Redesigning a minibinder against a Roadblock/LAMTOR2 domain protein

The target is a Roadblock/LAMTOR2 domain-containing protein from Desulforapulum autotrophicum.

Target sequence: MMDWVLSICSAMGRVKGVDQYILVDSRGNILAHQMEKPESISPLVHSCGRRLSALGGENFIHAVFLRKNNRNLLIFPVGIYHLGVIKQAGMENAQVADAVMECLNRHSAKGA

Starting binder sequence: MKLRRRRRKYLFLEMEFDGGIEVELFFTYEVDEEEEEEEEELAKLLSPEERRKIEKVMLEMAKDVLKNF

All structures and binding changes described here were predicted by a model rather than measured.

1. The first variant changed the binder's E to D at position 22 and E to Y at position 60. E22, on the second strand, had a backbone hydrogen bond and a salt bridge with target R67, while E60, on the helix, lay against target R51. The edits left an equally good binder by prediction, so the starting sequence remained the working design. Both replacements kept those contacts, which probably explains the tolerance.

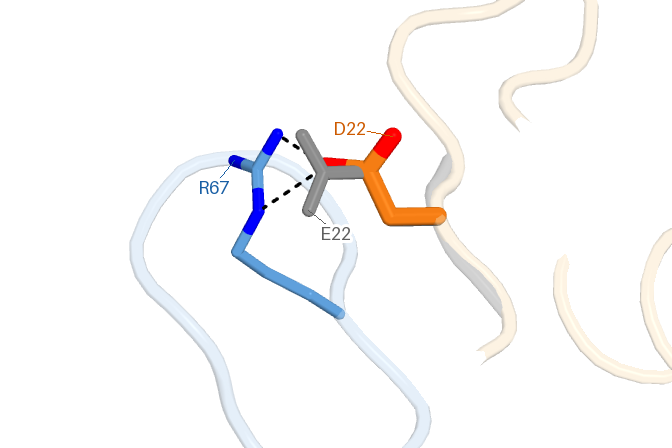
E to D at position 22 beside target R67, with the old side chain gray, the new one orange and target residues blue. In every panel, a dashed line is a polar contact in that particular model; the discussion ignores those that don't recur across predictions.

2. Next came E to S at position 22 and E to T at position 24, where the glutamate had paired with target F65 through the backbone and leaned on it. Binding rose, per the model, and this became the working design. S22 traded the salt bridge for a hydrogen bond to target R67, T24 kept the F65 contacts, and binder G20 gained backbone bonds to target R67 and N69. Small polar residues may favor this longer strand pairing, though neither edit was isolated.

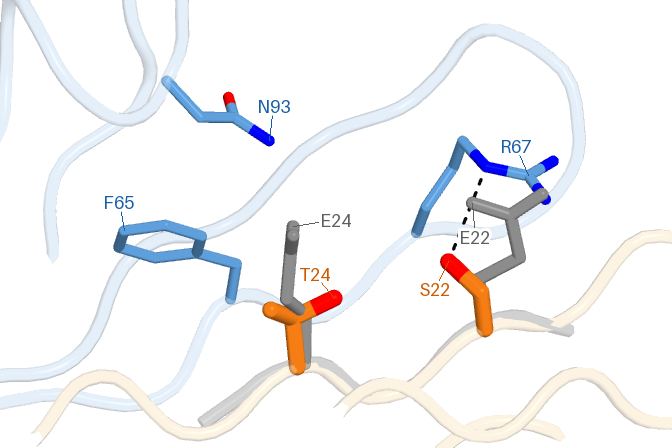
E to S at position 22 and E to T at position 24, with target F65, R67 and N93.

3. Two helix edits followed, I to T at position 54 and M to Y at position 61. I54 had touched target L55, and M61 had nestled among target C48, R51 and L52. The predicted result was a setback, and both were dropped. T54 still reached L55. Y61 hydrogen-bonded to the backbone of target L44 and met S47 and L66, but left L52. A rigid ring may fit here less well than flexible methionine.

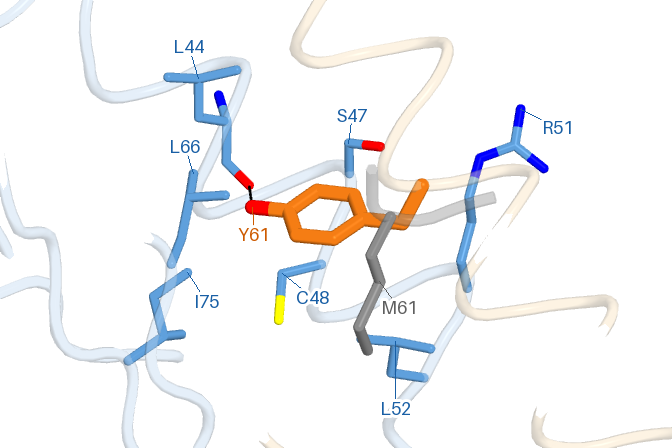
M to Y at position 61, with target L44, S47, C48, R51, L52 and L66.

4. This variant combined K to N at position 2, F to L at position 26, N to L at position 68 and F to W at position 69. K2 had no lasting contact. F26 had covered target A63, F65 and M101, N68 had met target L44, and terminal F69 had sat among target I41, L44, K68 and R71 to L73. The variant was predicted to bind more strongly and became the working design. N2 stayed clear, L26 kept the old contacts, and L68 added target P43. W69 added target L66, R67 and a backbone bond to K68. Fuller coverage of this largely nonpolar patch plausibly helped, but the credit belongs to the set.

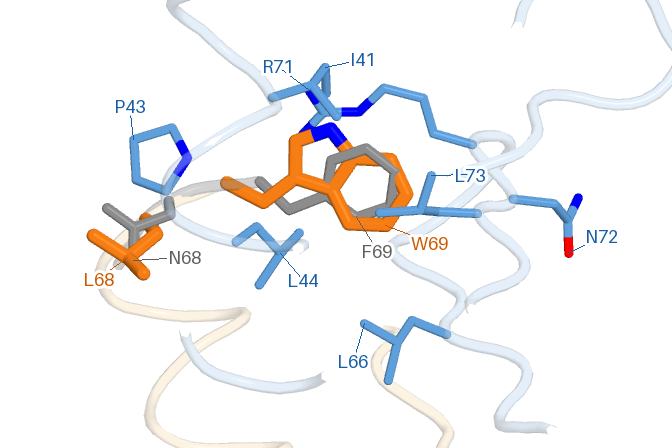
F to W at position 69 and N to L at position 68, with target I41, P43, L44, L66 and R71 to L73.

5. The helix received I to V at position 54 and K to E at position 63. I54 had by now only grazed target L55, N59 and I61, and K63 had no regular partner. The modelled binder was just as good, and the working design stood. V54 brushed L55 and N59, while E63 stayed out of contact, suggesting that both positions were peripheral.

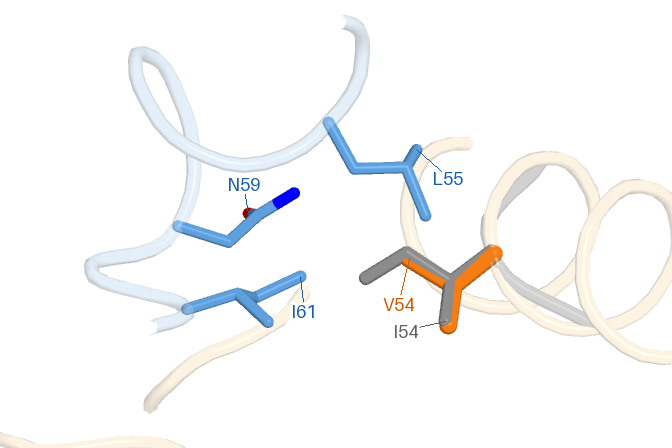
I to V at position 54, with target L55, N59 and I61.

6. The edits were E to D at position 16, F to I at position 27, V to A at position 57 and W to L at position 69. On the target, E16 had skimmed R67, F27 had met N59 and I61, V57 had touched R51 and L55, and W69 had filled the patch around L44. Computed binding dropped, so none was kept. D16 lost contact, I27 shifted to target F60, and A57 left R51. L69 gave up target I41, L66, R67, N72 and L73, making the missing ring a likely but unproven cause.

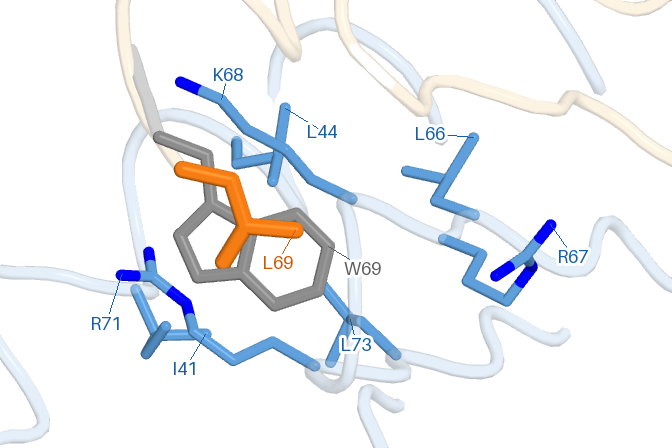
W to L at position 69, with target I41, L44, L66 to K68, R71 and L73.

7. The strands took F to M at position 12, I to V at position 21, L to M at position 25 and F to L at position 27. On the target, F12 had touched F65 and A94, I21 had grazed R67 and K68, L25 had met I61 and V64, and F27 had met N59 and I61. The change was neutral in the model and was not adopted. M12 lost F65, M25 exchanged I61 for target L52, and the others kept their partners. Retaining hydrophobic character apparently sufficed.

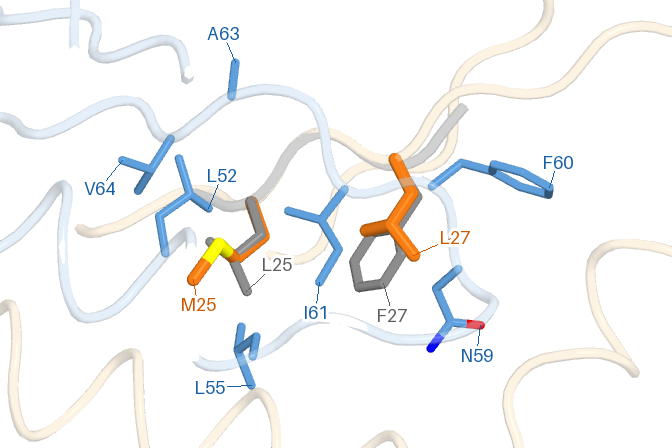
L to M at position 25 and F to L at position 27, with target L52, N59, I61 and V64.

8. This variant carried E to D at position 16, I to E at position 21, T to I at position 24 and T to L at position 28. E16 and I21 had lain loosely near target R67, T24 had paired with target F65, and T28 had hydrogen-bonded to target H62 and the F60 backbone. It was predicted to bind less strongly than the working design and was discarded. I24 kept its contacts, but L28 lost the H62 bond, and binder G20 lost its bond to target N69. Weakening both ends of the strand pairing may have been the cost.

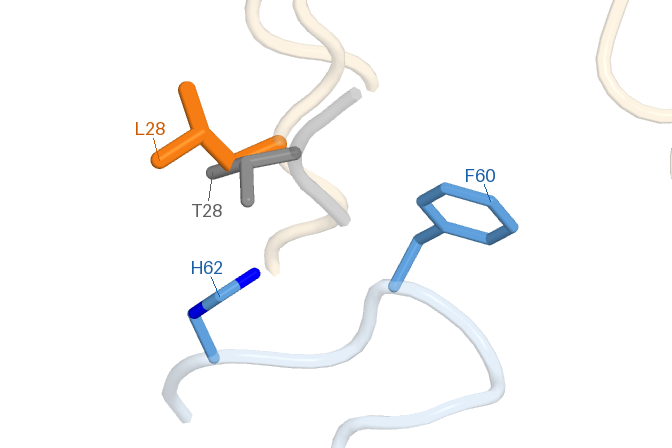
T to L at position 28, with target F60 and H62.

9. The edits were Y to K at position 10 and V to A at position 57. Y10, on the first strand, had hydrogen-bonded to target D98 and touched M101, while V57 had met target R51 and L55. Together they left an equally good predicted binder and were not retained. K10 formed a salt bridge with D98, perhaps offsetting the lost ring. A57 touched only L55, so this edit probably contributed little to the drop in variant 6.

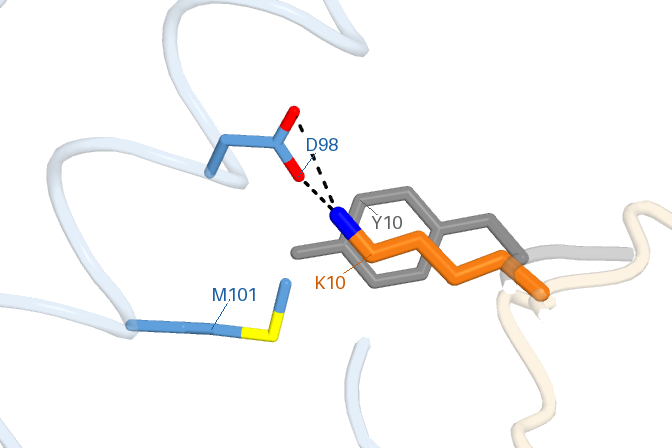
Y to K at position 10, with target D98 and M101.

10. Next were Y to F at position 10, M to H at position 61, D to W at position 64 and L to I at position 68. Y10 had bonded to target D98, M61 had reached target L52, and L68 had covered target P43 and L44. D64 had a hydrogen bond to target S47 and a salt bridge to R51. Binding fell, per the model, and the variant was dropped. I68 kept its contacts, but F10 lost D98, H61 left L52, and W64 merely rested against S47. These losses probably outweighed a new bond from H61 to the target C48 backbone.

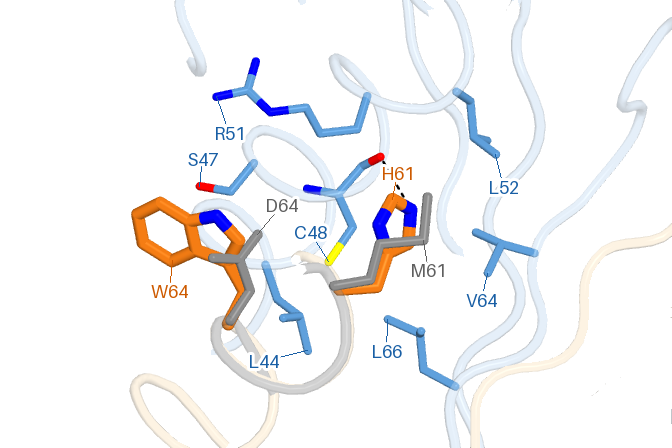
M to H at position 61 and D to W at position 64, with target S47, C48, R51 and L52.

11. The binder took G to F at position 20 and L to D at position 66. G20, in a loop, had backbone bonds to target R67 and N69, and L66, on the helix, had brushed target K68. The computed effect was neutral, leaving the working design unchanged. F20 kept the bonds, presumably because they needed no particular side chain. D66 gained a backbone bond to target K68 as binder W69 lost its own.

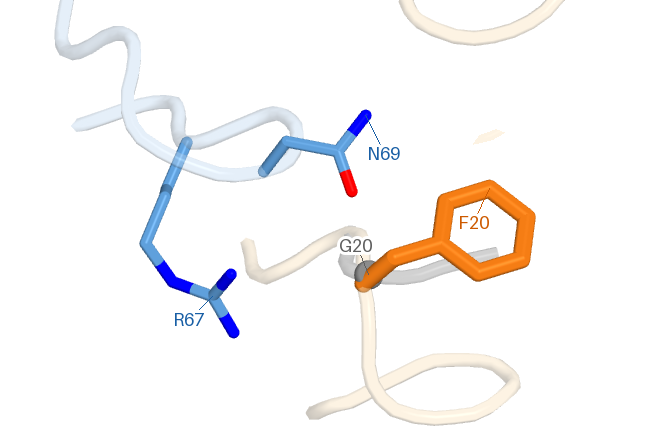
G to F at position 20, with target R67 and N69.

12. This variant paired L to F at position 25 with M to G at position 61. L25 had lain against target I61 and V64, and M61 against target C48, R51 and L52. It bound less strongly in the model and was set aside. F25 added target L55, whereas G61 only skimmed C48 and R51. Glycine removes side-chain packing and tends to destabilize helices, so it was the likelier cause.

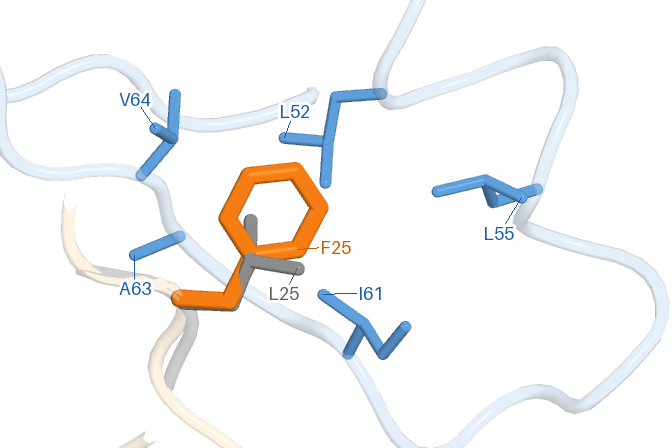
L to F at position 25, with target L52, L55, I61 and V64.

13. The edits were E to F at position 16 and I to R at position 54, where the old residues had lightly touched target R67 and L55, respectively. They left a binder of similar predicted strength and were not kept. F16 remained marginal, R54 settled against L55, and backbone bonds rearranged around target F60 to H62. Neither position seemed to demand a particular chemistry.

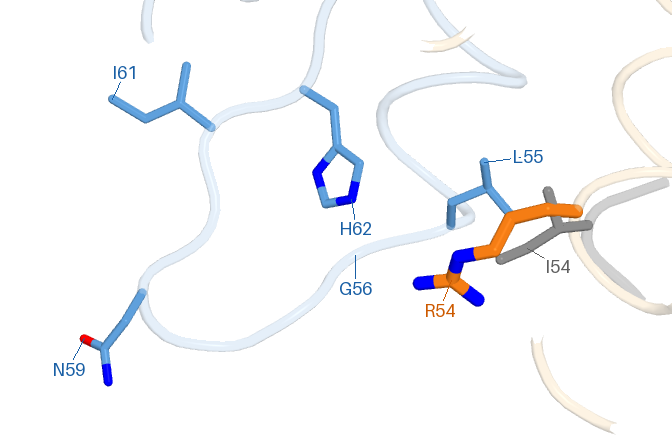
I to R at position 54, with target L55, N59, I61 and H62.

14. Y to R at position 10 came with G to F at position 19. Y10 had engaged target D98 and M101, and G19, in a loop, had grazed target K68 and N69. Modelled binding held steady, as did the working design. R10 made a salt bridge with D98 and a hydrogen bond to the target A94 backbone, while F19 added no contact. As with lysine, a polar link to D98 appeared sufficient.

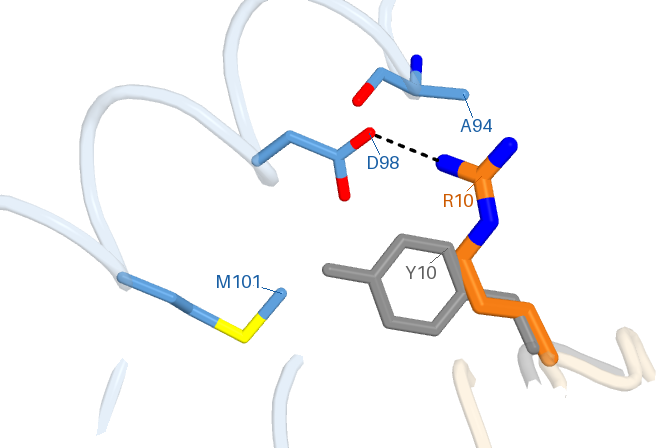
Y to R at position 10, with target A94, D98 and M101.

15. Next came V to I at position 23 and E to L at position 60, whose old side chains had rested on target L66 and R51, respectively. The prediction was a neutral change, and neither was adopted. Both replacements kept their partners, suggesting that extra nonpolar surface offered little here.

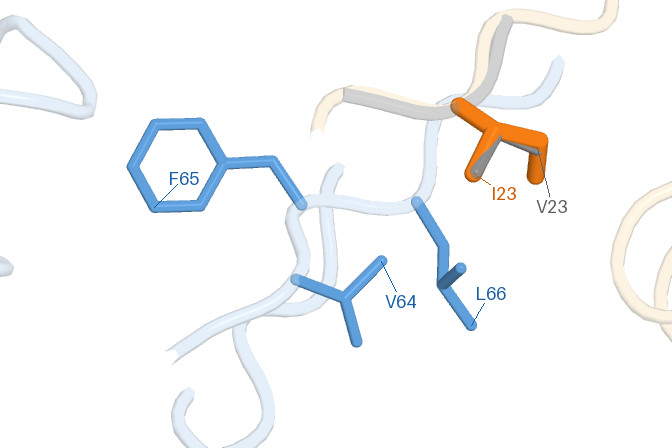
V to I at position 23, with target V64, F65 and L66.

16. The edits were T to S at position 28 and E to R at position 60. T28 had bonded to target F60 and H62, and E60 had flanked target R51. The variant was expected to bind as strongly as the working design, which stayed. S28 kept the hydrogen bonds, hinting that the hydroxyl mattered more than the methyl. R60 put a like charge beside R51, a tolerance the contacts did not explain.

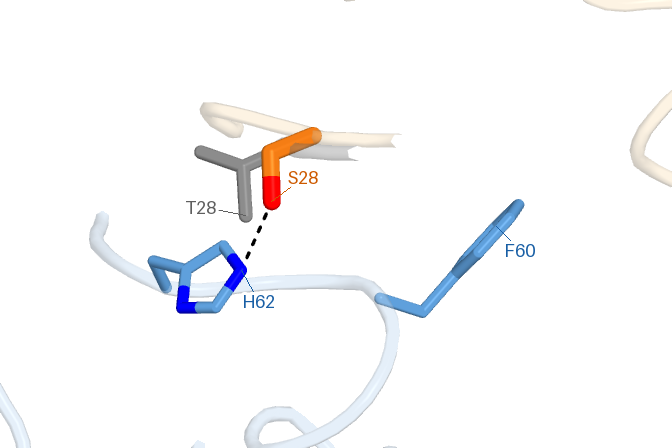
T to S at position 28, with target F60 and H62.

17. The second strand received L to Q at position 25 and L to D at position 26. L25 had touched target I61 and V64, while L26 had paired with target H62 and A63 and covered F65 and M101. The edits left a far weaker predicted binder and were rejected. The binder shifted, Q25 lost steady contact, and D26 only brushed target A94. Polar and charged groups probably could not be buried against this hydrophobic surface.

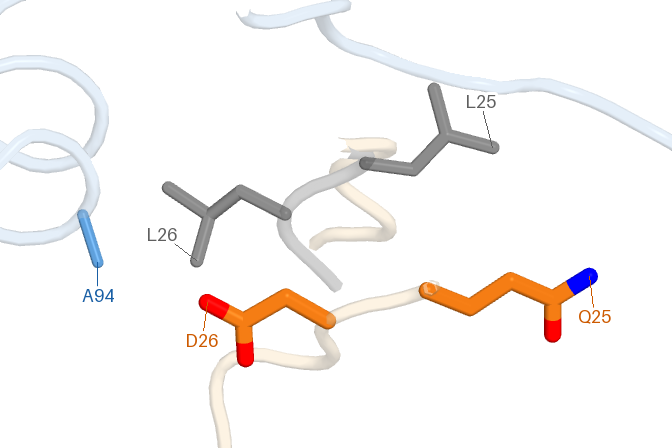
L to D at position 26 and L to Q at position 25 near target A94, with the old binder overlaid on the new pose.

The best design was variant 4, which also carried the edits of variant 2. It was predicted to bind far better than the start, with a confidently modelled interface.

Final binder sequence: MNLRRRRRKYLFLEMEFDGGISVTLLFTYEVDEEEEEEEEELAKLLSPEERRKIEKVMLEMAKDVLKLW

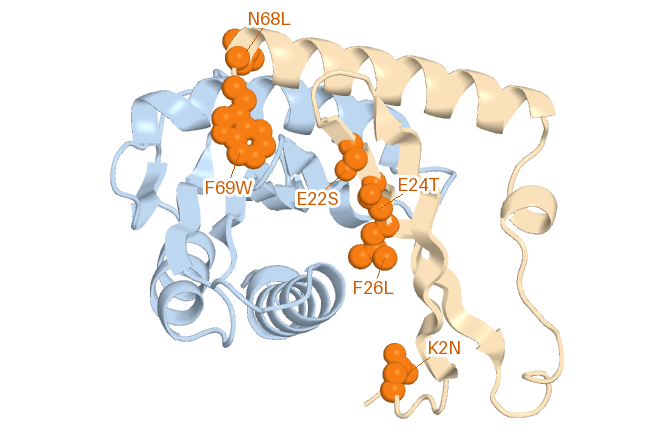
The final complex, with the target pale blue, the binder pale orange and side chains that differ from the start as orange spheres.

The predictions favored a binder strand paired along target F60 to R67, extended to N69 by the loop. On that binder strand, they favored serine and threonine at positions 22 and 24, hydrophobic residues at 23 and 25 to 27, and a hydroxyl at 28 for target H62. Binder position 10 accepted tyrosine, lysine or arginine, each able to bond with target D98.

Along the binder helix and its end, the predictions favored methionine at 61 against target C48, R51 and L52, aspartate at 64 for target S47 and R51, and leucine at 68 with tryptophan at 69 over the patch around target L44. Binder positions 16, 19, 54, 60 and 63 looked permissive. Because edits came in groups, these preferences remain inferences. The changes to avoid were those that accompanied weaker predicted binding: a ring or glycine at 61, a smaller residue at 69, lost hydrogen bonding at 28 or 64 and, above all, polar residues at 25 and 26 together.